Engineer: The target is the HTH crp-type domain of the transcriptional regulator LdrP from Thermus thermophilus.

Target sequence: GELRARIARYLLFLADTPLSARDRQGIYVTVSHEEIADATASIRESVSKVLADLRREGLIATAYRRVYLLDLA

Starting minibinder: MTKRERALAVAKEFRAFFKKAKAEMEANGITDGKIKPSDLQDYIAMSDEDLLAFLETSVLAGVEEFIQALPKKYRPKARALFKKLKAIMEMPEQ

Here is the predicted structure of the unmutated complex.
């Protein structure tokens, strides 16, 4: 939906900023669910559900304050 | 028990731990960590599979940052649970 697109665009935007980094698991952005919700004019519960969907589809992985961009682009 | 079944059981232990911690933090005004009750609610609301994936990714990177972000009271139990999960992750596949 619309929120999913806003979240994906925001994560890809962050990937081109100093909030991105790499480790053995790949490229990740440093961000919390609250920060994503604020940036996308949404609430935490909705963001959490979208992130779970993206993870199940293999597009991201998540850890504490990290969102790994596996196949989002 | 398979490796995966053992890991899912630890994810359930984490959820119970997060539920207790969230309730205590809200009841007692515990604010000495970067992790807030609303953050714990995010983890509590995940399915077992989603929570396990999150925890396993954290073991591979950033687990110490996670532990240090919790209020001090909860760090020993969190460390014990992550140690248990790491040991399971190091088991042979079967």
């Amino acid at each position: 939906g619309e929120l999913r697109a806003r979240i994906a665009r925001y994560l890809l935007f962050l990937a081109d900023t100093p909030l991105s980094a790499r480790d053995r698991q790949g490229i990740y952005v440093t961000v919390s669910h609250e920060e994503i919700a604020d940036a996308t004019a949404s609430i935490r519960e909705s963001v959490s559900k979208v992130l779970a969907d993206l993870r199940r589809e293999g597009l991201i992985a998540t850890a504490y304050r990290r969102v790994y961009l596996l196949d989002l682009a | 028990m398979t490796k995966r079944e053992r890991a899912l059981a630890v994810a359930k232990e984490f959820r119970a731990f997060f539920k207790k911690a969230k309730a205590e933090m809200e009841a007692n005004g515990i604010t000495d960590g970067k992790i807030k009750p609303s953050d714990l609610q995010d983890y509590i609301a995940m399915s077992d599979e989603d929570l396990l994936a999150f925890l396993e990714t954290s073991v591979l990177a950033g687990v110490e940052e996670f532990i240090q972000a919790l209020p001090k009271k909860y760090r020993p139990k969190a460390r014990a649970l992550f140690k248990k999960l790491k040991a399971i992750m190091e088991m042979p596949e079967q």

Analyst: All structures and outcomes here are computational predictions about the interface, not measurements.

Engineer: What does Leu60Gln/Ala61Gln/Glu65Trp do to the binder? Leu60 rests against target Gln25, while Ala61 and Glu65 graze the area around target Arg66.

Analyst: Computed binding drops steeply. The binder can no longer be placed reliably, so no contact or individual mutation can be blamed.

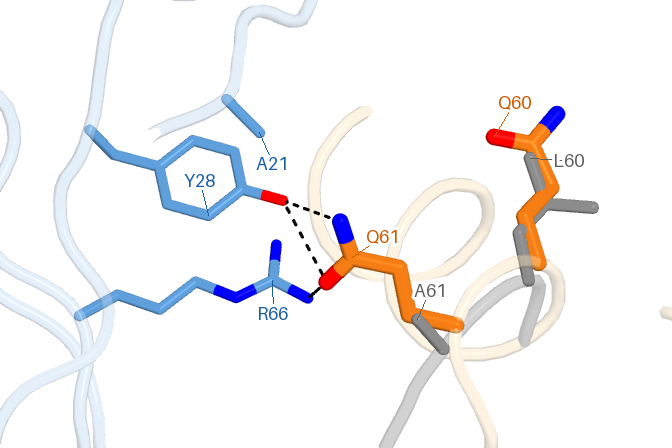
Ala61Gln and Leu60Gln, with the old binder overlaid on the new pose, old side chains gray, new ones orange, and target Ala21, Tyr28 and Arg66 blue. Throughout, dashed lines are the polar contacts of just the one model drawn; the text counts only contacts that most of the models share.

Engineer: And Ser58Gln/Glu93Asp? Ser58, in helix 3, brushes target Ala63 and Tyr64; Glu93 has no lasting contact.

Analyst: The modelled interaction gets much stronger, making this the running best. Gln58 lies against target Ala63 and hydrogen-bonds to the Tyr64 backbone. Asp93 stays unengaged, so that bond is a plausible cause, though neither mutation is isolated.

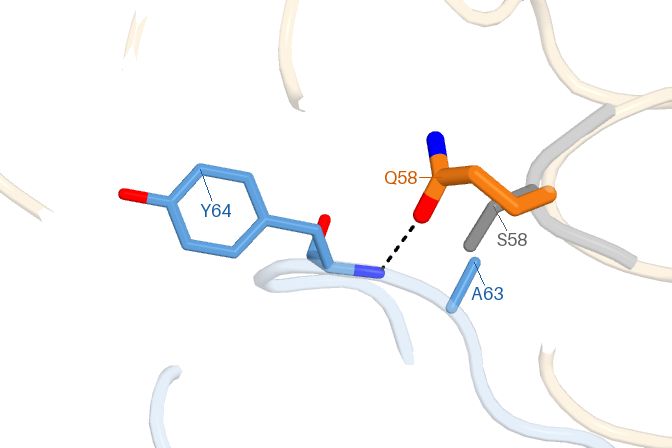
Ser58Gln beside target Ala63 and Tyr64.

Engineer: Binder Phe54 covers target Thr62, Ala63 and Tyr64. What happens with Phe54Glu?

Analyst: Computed binding holds level, and Phe54 stays. The glutamate hydrogen-bonds to target Thr62 and forms a salt bridge with Arg55, apparently compensating for the lost ring.

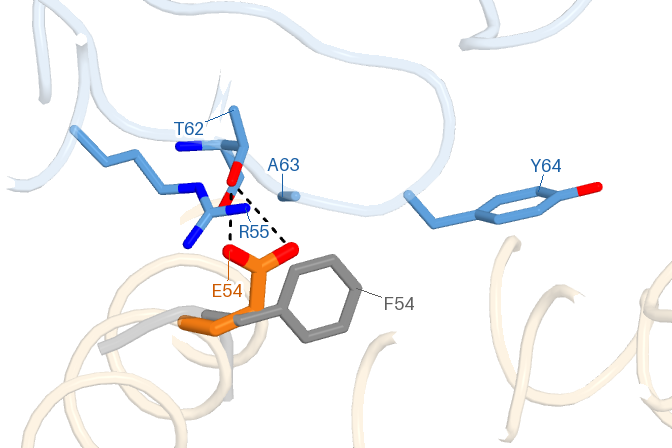
Phe54Glu with target Arg55, Thr62, Ala63 and Tyr64.

Engineer: What about Gln58Ser/Leu60Glu, changing the residues that meet the target's Tyr64 backbone and Gln25?

Analyst: This candidate roughly matches the running best in computed binding and is set aside. Ser58 now makes the backbone hydrogen bond, and Glu60 still touches target Gln25. The bond may matter more than which residue supplies it.

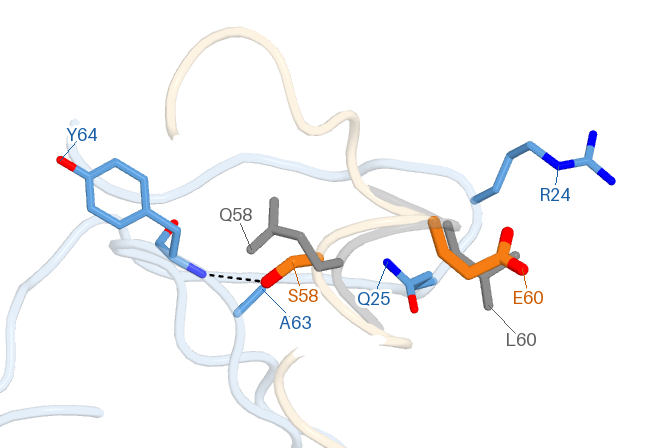
Gln58Ser/Leu60Glu with target Arg24, Gln25, Ala63 and Tyr64.

Engineer: How does Phe54Leu fare, replacing the ring that lies across target Thr62 to Tyr64?

Analyst: The modelled interaction weakens. Leu54 only skims target Arg55 and Thr62, and binder Asp39 loses its salt bridge to target Arg44. Leucine probably gives up the ring's broad contact without offering a polar bond in exchange.

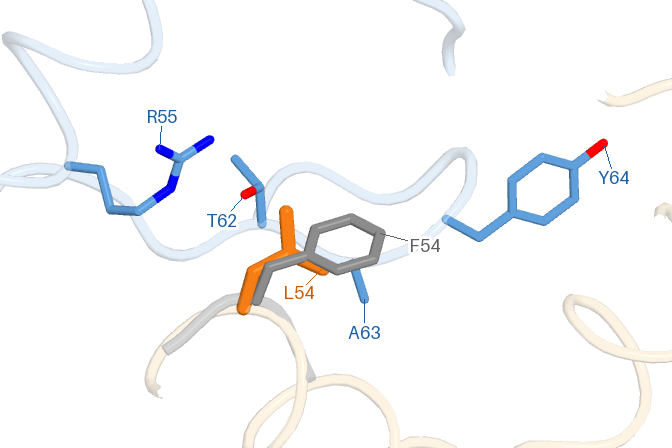
Phe54Leu near target Arg55, Thr62, Ala63 and Tyr64.

Engineer: And Lys34Arg/Asp50Gln? Loop residue Lys34 grazes target Tyr64, and Asp50 forms salt bridges with target Arg55 and Arg56.

Analyst: Computed binding hardly moves, so neither is kept. Arg34 sits near the like-charged target Arg65. Gln50 hydrogen-bonds to the target's Ala52 backbone and, through its own backbone, to Arg55, perhaps offsetting the lost bridges.

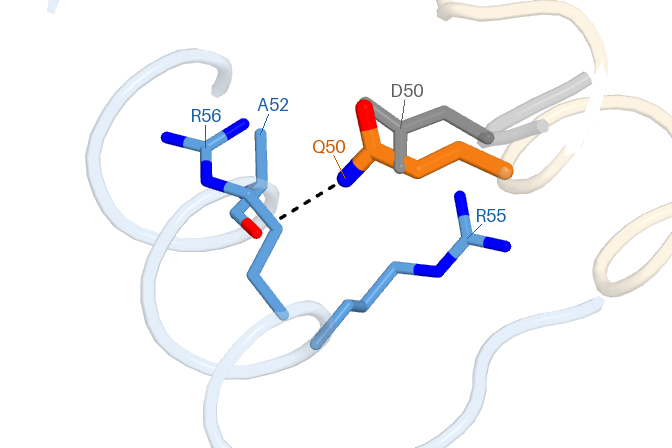
Asp50Gln with target Ala52, Arg55 and Arg56.

Engineer: What of Lys19Glu/Leu60Glu? Lys19 has no stable partner on the target, and Leu60 touches target Gln25.

Analyst: The modelled interaction is about as strong as before, and the running best stands. Glu19 stays unengaged. Glu60 adds a salt bridge to target Arg24, while target Arg66 gains one with binder Glu65 and loses contact with binder Ala61. Exposed charge pairs may scarcely repay the cost of shedding water.

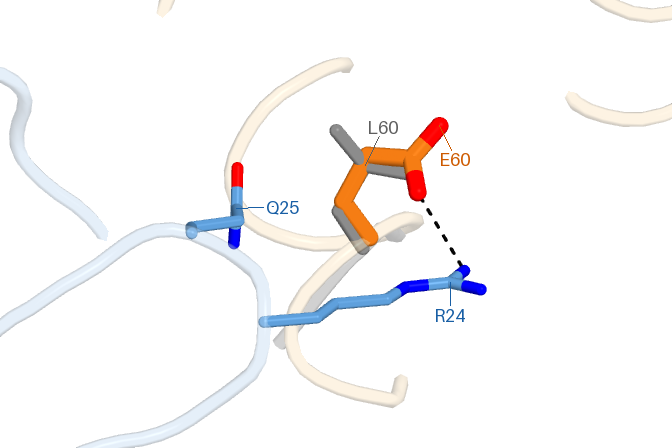
Leu60Glu beside target Arg24 and Gln25.

Engineer: Asp50Gln/Gln68Gly changes the partner of target Arg55 and Arg56, plus a residue without steady contacts. What follows?

Analyst: No real change in computed binding, and nothing carries forward. Gln50 leans on target Arg56 while binder Met46 meets target Arg55, suggesting that the charge at position 50 is dispensable.

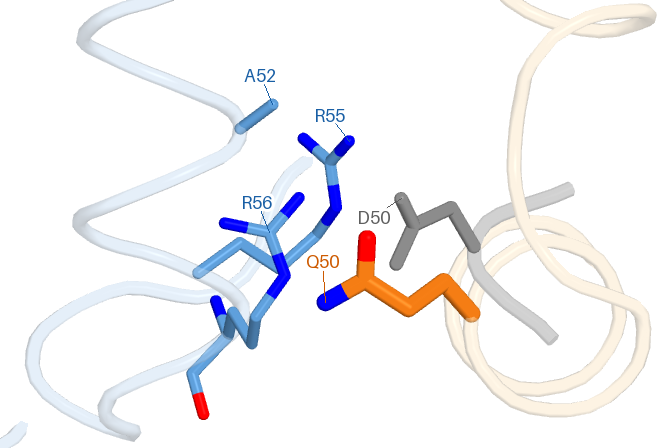
Asp50Gln near target Ala52, Arg55 and Arg56.

Engineer: Binder Phe66, in helix 4, sits against target Tyr64. What does Phe66Met do?

Analyst: Computed binding goes up slightly, and Met66 joins the running best. It keeps the contact with target Tyr64, and binder Glu65 gains a salt bridge to target Arg66. A flexible methionine may fit the tyrosine ring a little more easily.

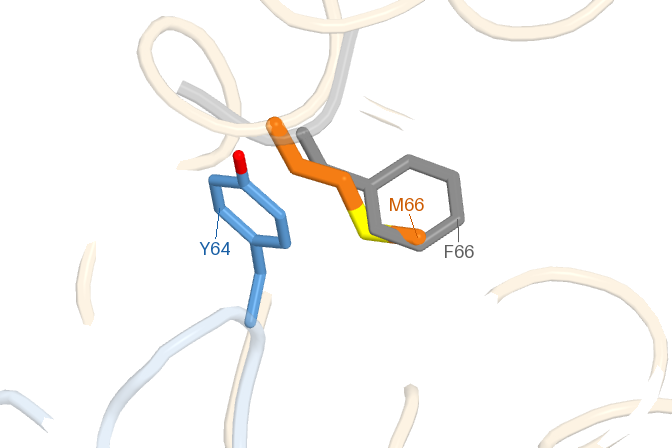
Phe66Met beside target Tyr64.

Engineer: And Asp42Trp/Tyr43Trp in helix 2? Asp42 hydrogen-bonds to target His33 and pairs with Arg44; binder Tyr43 just reaches target Tyr64.

Analyst: The modelled interaction gets slightly weaker. Trp42 rests against target His33 and Ser48, and Trp43 against target Tyr64. The added surface seems not quite to replace the aspartate's polar bonds, though binder Glu65 also loses its bridge.

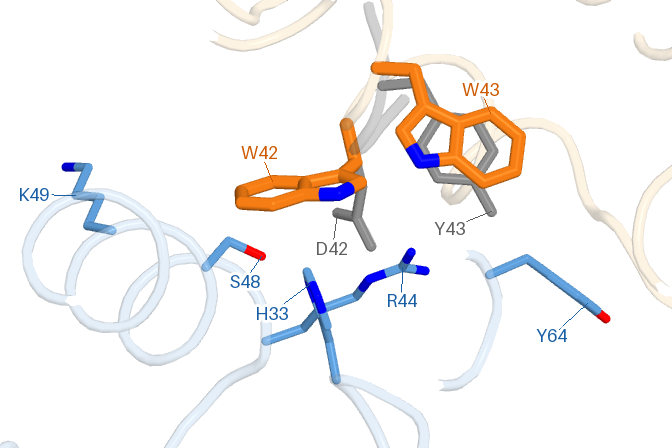
Asp42Trp/Tyr43Trp with target His33, Arg44, Ser48 and Tyr64.

Engineer: What about Asp50Gln/Phe54Ile/Leu60Glu? On the target, these positions currently meet Arg56, the Thr62 to Tyr64 stretch, and Gln25, respectively.

Analyst: Computed binding slips a little. Gln50 hydrogen-bonds to target Ala52 and Arg55, Glu60 stays on target Gln25, and Ile54 shifts to target Arg55. As with leucine, leaving the target's strand without a compensating bond may be the cost.

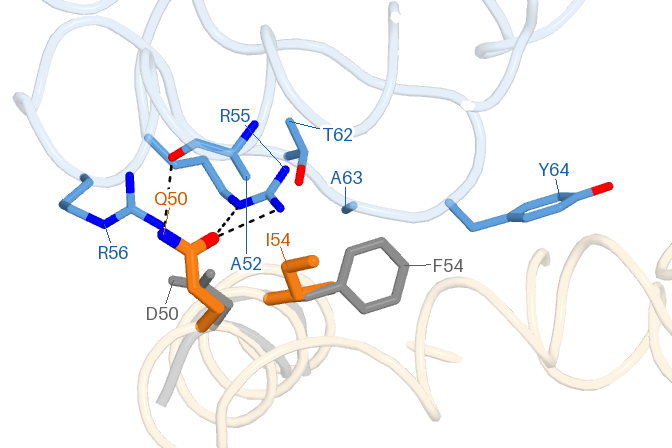
Asp50Gln and Phe54Ile with target Ala52, Arg55, Arg56 and Thr62 to Tyr64.

Engineer: Binder Gln68 makes no persistent contact. Does Gln68Lys matter?

Analyst: Computed binding is essentially unchanged, so Gln68 stays. Lysine finds no partner either, and contacts gained elsewhere bring no evident benefit.

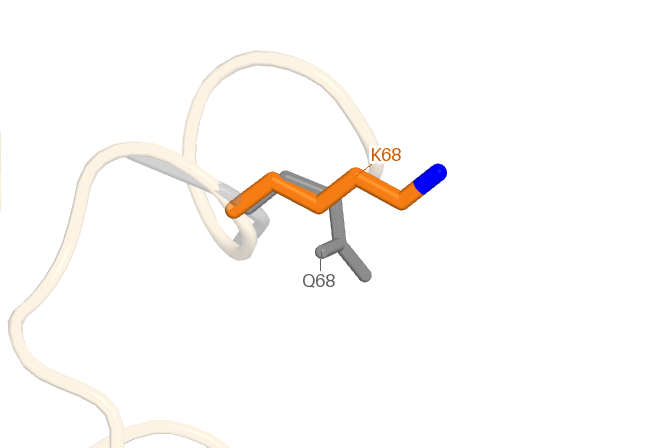
Gln68Lys, with no target residue near enough to draw.

Engineer: And Glu26Lys/Phe54Thr/Leu60Glu? Glu26 has no steady contact, Phe54 covers target Thr62 to Tyr64, and Leu60 meets target Gln25.

Analyst: The modelled interaction strengthens slightly, and all three enter the running best. Thr54 hydrogen-bonds to target Thr62, and Glu60 bridges to target Arg24 while still touching Gln25. Binder Lys26 remains unengaged. A polar bond again seems able to replace the ring, but the gain belongs to the combination.

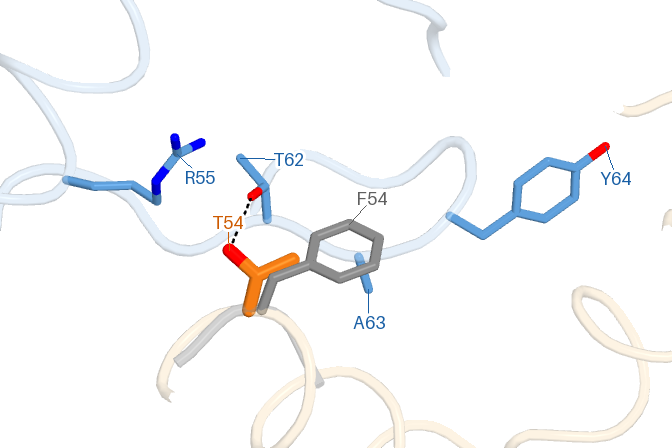
Phe54Thr with target Arg55, Thr62, Ala63 and Tyr64.

Engineer: How about Thr54Asp/Ala61Trp? Thr54 has that bond to target Thr62, and Ala61 lightly touches target Asp23, Gln25, Arg66 and Tyr68.

Analyst: Computed binding falls sharply. Asp54 keeps the bond, while Trp61 presses against target Ala63, Tyr64, Arg66 and Tyr68, hydrogen-bonding to the last. However, binder Thr57 loses its backbone bond to target Gln25. The bulky ring may displace helix 3, although Asp54 could contribute.

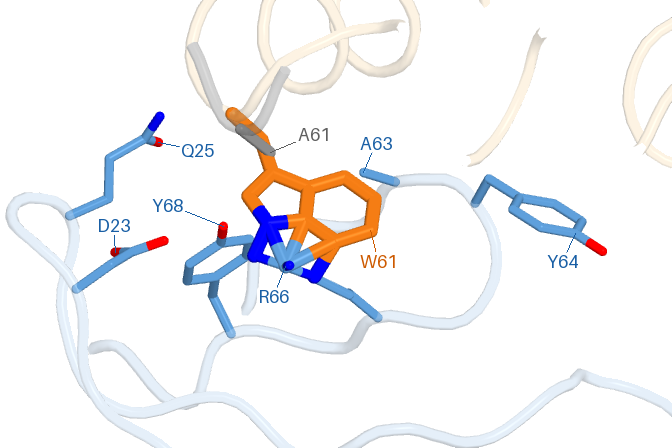
Ala61Trp among target Asp23, Gln25, Ala63, Tyr64, Arg66 and Tyr68.

Engineer: What does Arg15Lys/Ile35Met do? Arg15 lacks a regular contact, and loop residue Ile35 leans on target Tyr64.

Analyst: It leaves the modelled interaction about level and is not adopted. Lys15 stays unengaged and Met35 touches the same tyrosine, so either hydrophobic side chain appears to serve.

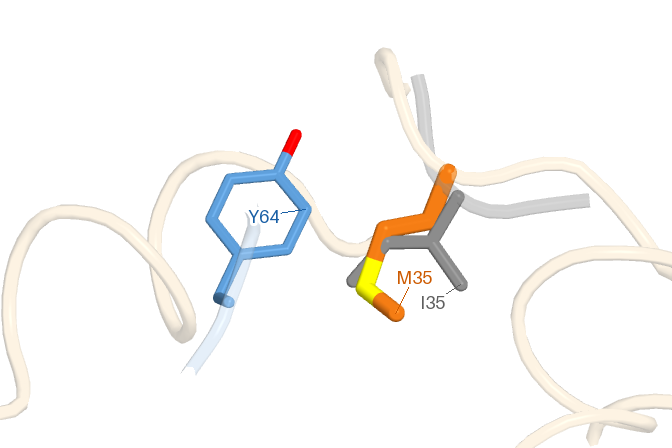
Ile35Met beside target Tyr64.

Engineer: And Gln58Trp? Gln58 lies against target Ala63 and Tyr64 and hydrogen-bonds to the latter's backbone.

Analyst: The modelled interaction gets far weaker. Trp58 touches both residues but loses the bond. That loss, perhaps with crowding, is the likely cause, since serine is tolerated when it makes the bond.

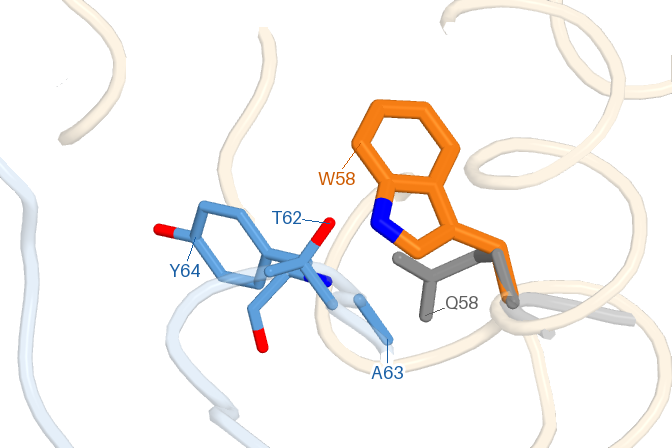
Gln58Trp with target Thr62, Ala63 and Tyr64.

Engineer: What about Asp42Asn/Thr57Asn? Asp42 holds target His33 and Arg44. Thr57 contacts target Thr62 and Tyr68, and its backbone bonds to Gln25.

Analyst: Computed binding goes down heavily. Asn42 hydrogen-bonds to target Ser48 instead, and Asn57 to target Gln25 and the Thr62 backbone. Target Arg44 loses its bridges to binder positions 39 and 42, and binder Thr54 switches from target Thr62 to Arg55. Either the lost charge or the rearranged bonding could be responsible.

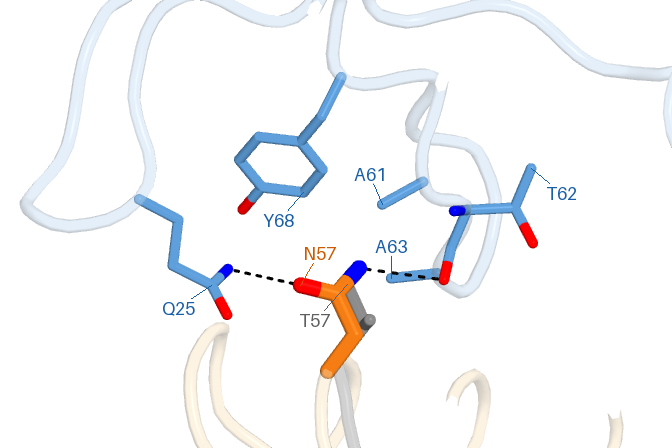
Thr57Asn with target Gln25, Thr62 and Tyr68.

Engineer: Which candidate is best overall?

Analyst: The one carrying Glu26Lys/Phe54Thr/Ser58Gln/Leu60Glu/Phe66Met/Glu93Asp. Its interface is confidently predicted, and its computed binding is far above the starting design's.

Final sequence: MTKRERALAVAKEFRAFFKKAKAEMKANGITDGKIKPSDLQDYIAMSDEDLLATLETQVEAGVEEMIQALPKKYRPKARALFKKLKAIMEMPDQ

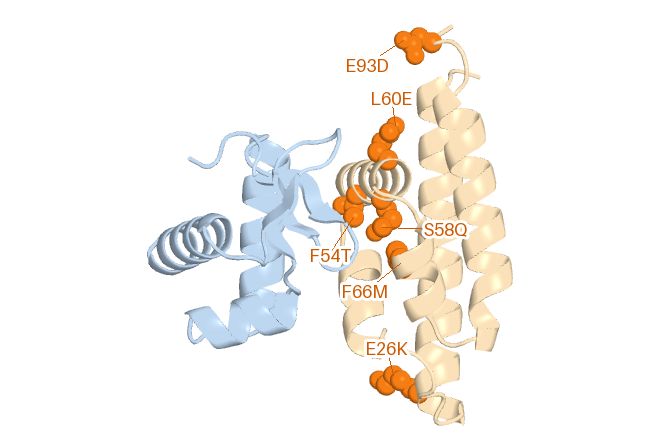
The final complex, with the target pale blue, the binder pale orange and side chains that differ from the start as orange spheres.

Engineer: So what does this target want from a binder?

Analyst: The predictions favor a polar side chain at binder position 58, such as glutamine, that bonds to the backbone of target Tyr64. They also favor surrounding that tyrosine with hydrophobic groups, here binder Ile35, Met66 and Ala69, and keeping acidic binder Asp39 and Asp42 opposite target Arg44.

Along helix 3, position 54 suits either phenylalanine or a hydrogen-bonding partner for target Thr62, such as threonine or glutamate. Binder Thr57 spans target Gln25, Thr62 and Tyr68, and position 60 accepts leucine or glutamate.

They disfavor tryptophan at 58 and leucine at 54. Less certainly, because these come with other mutations, they disfavor enlarging binder Ala61, removing the charge at 42 and placing asparagine at 57.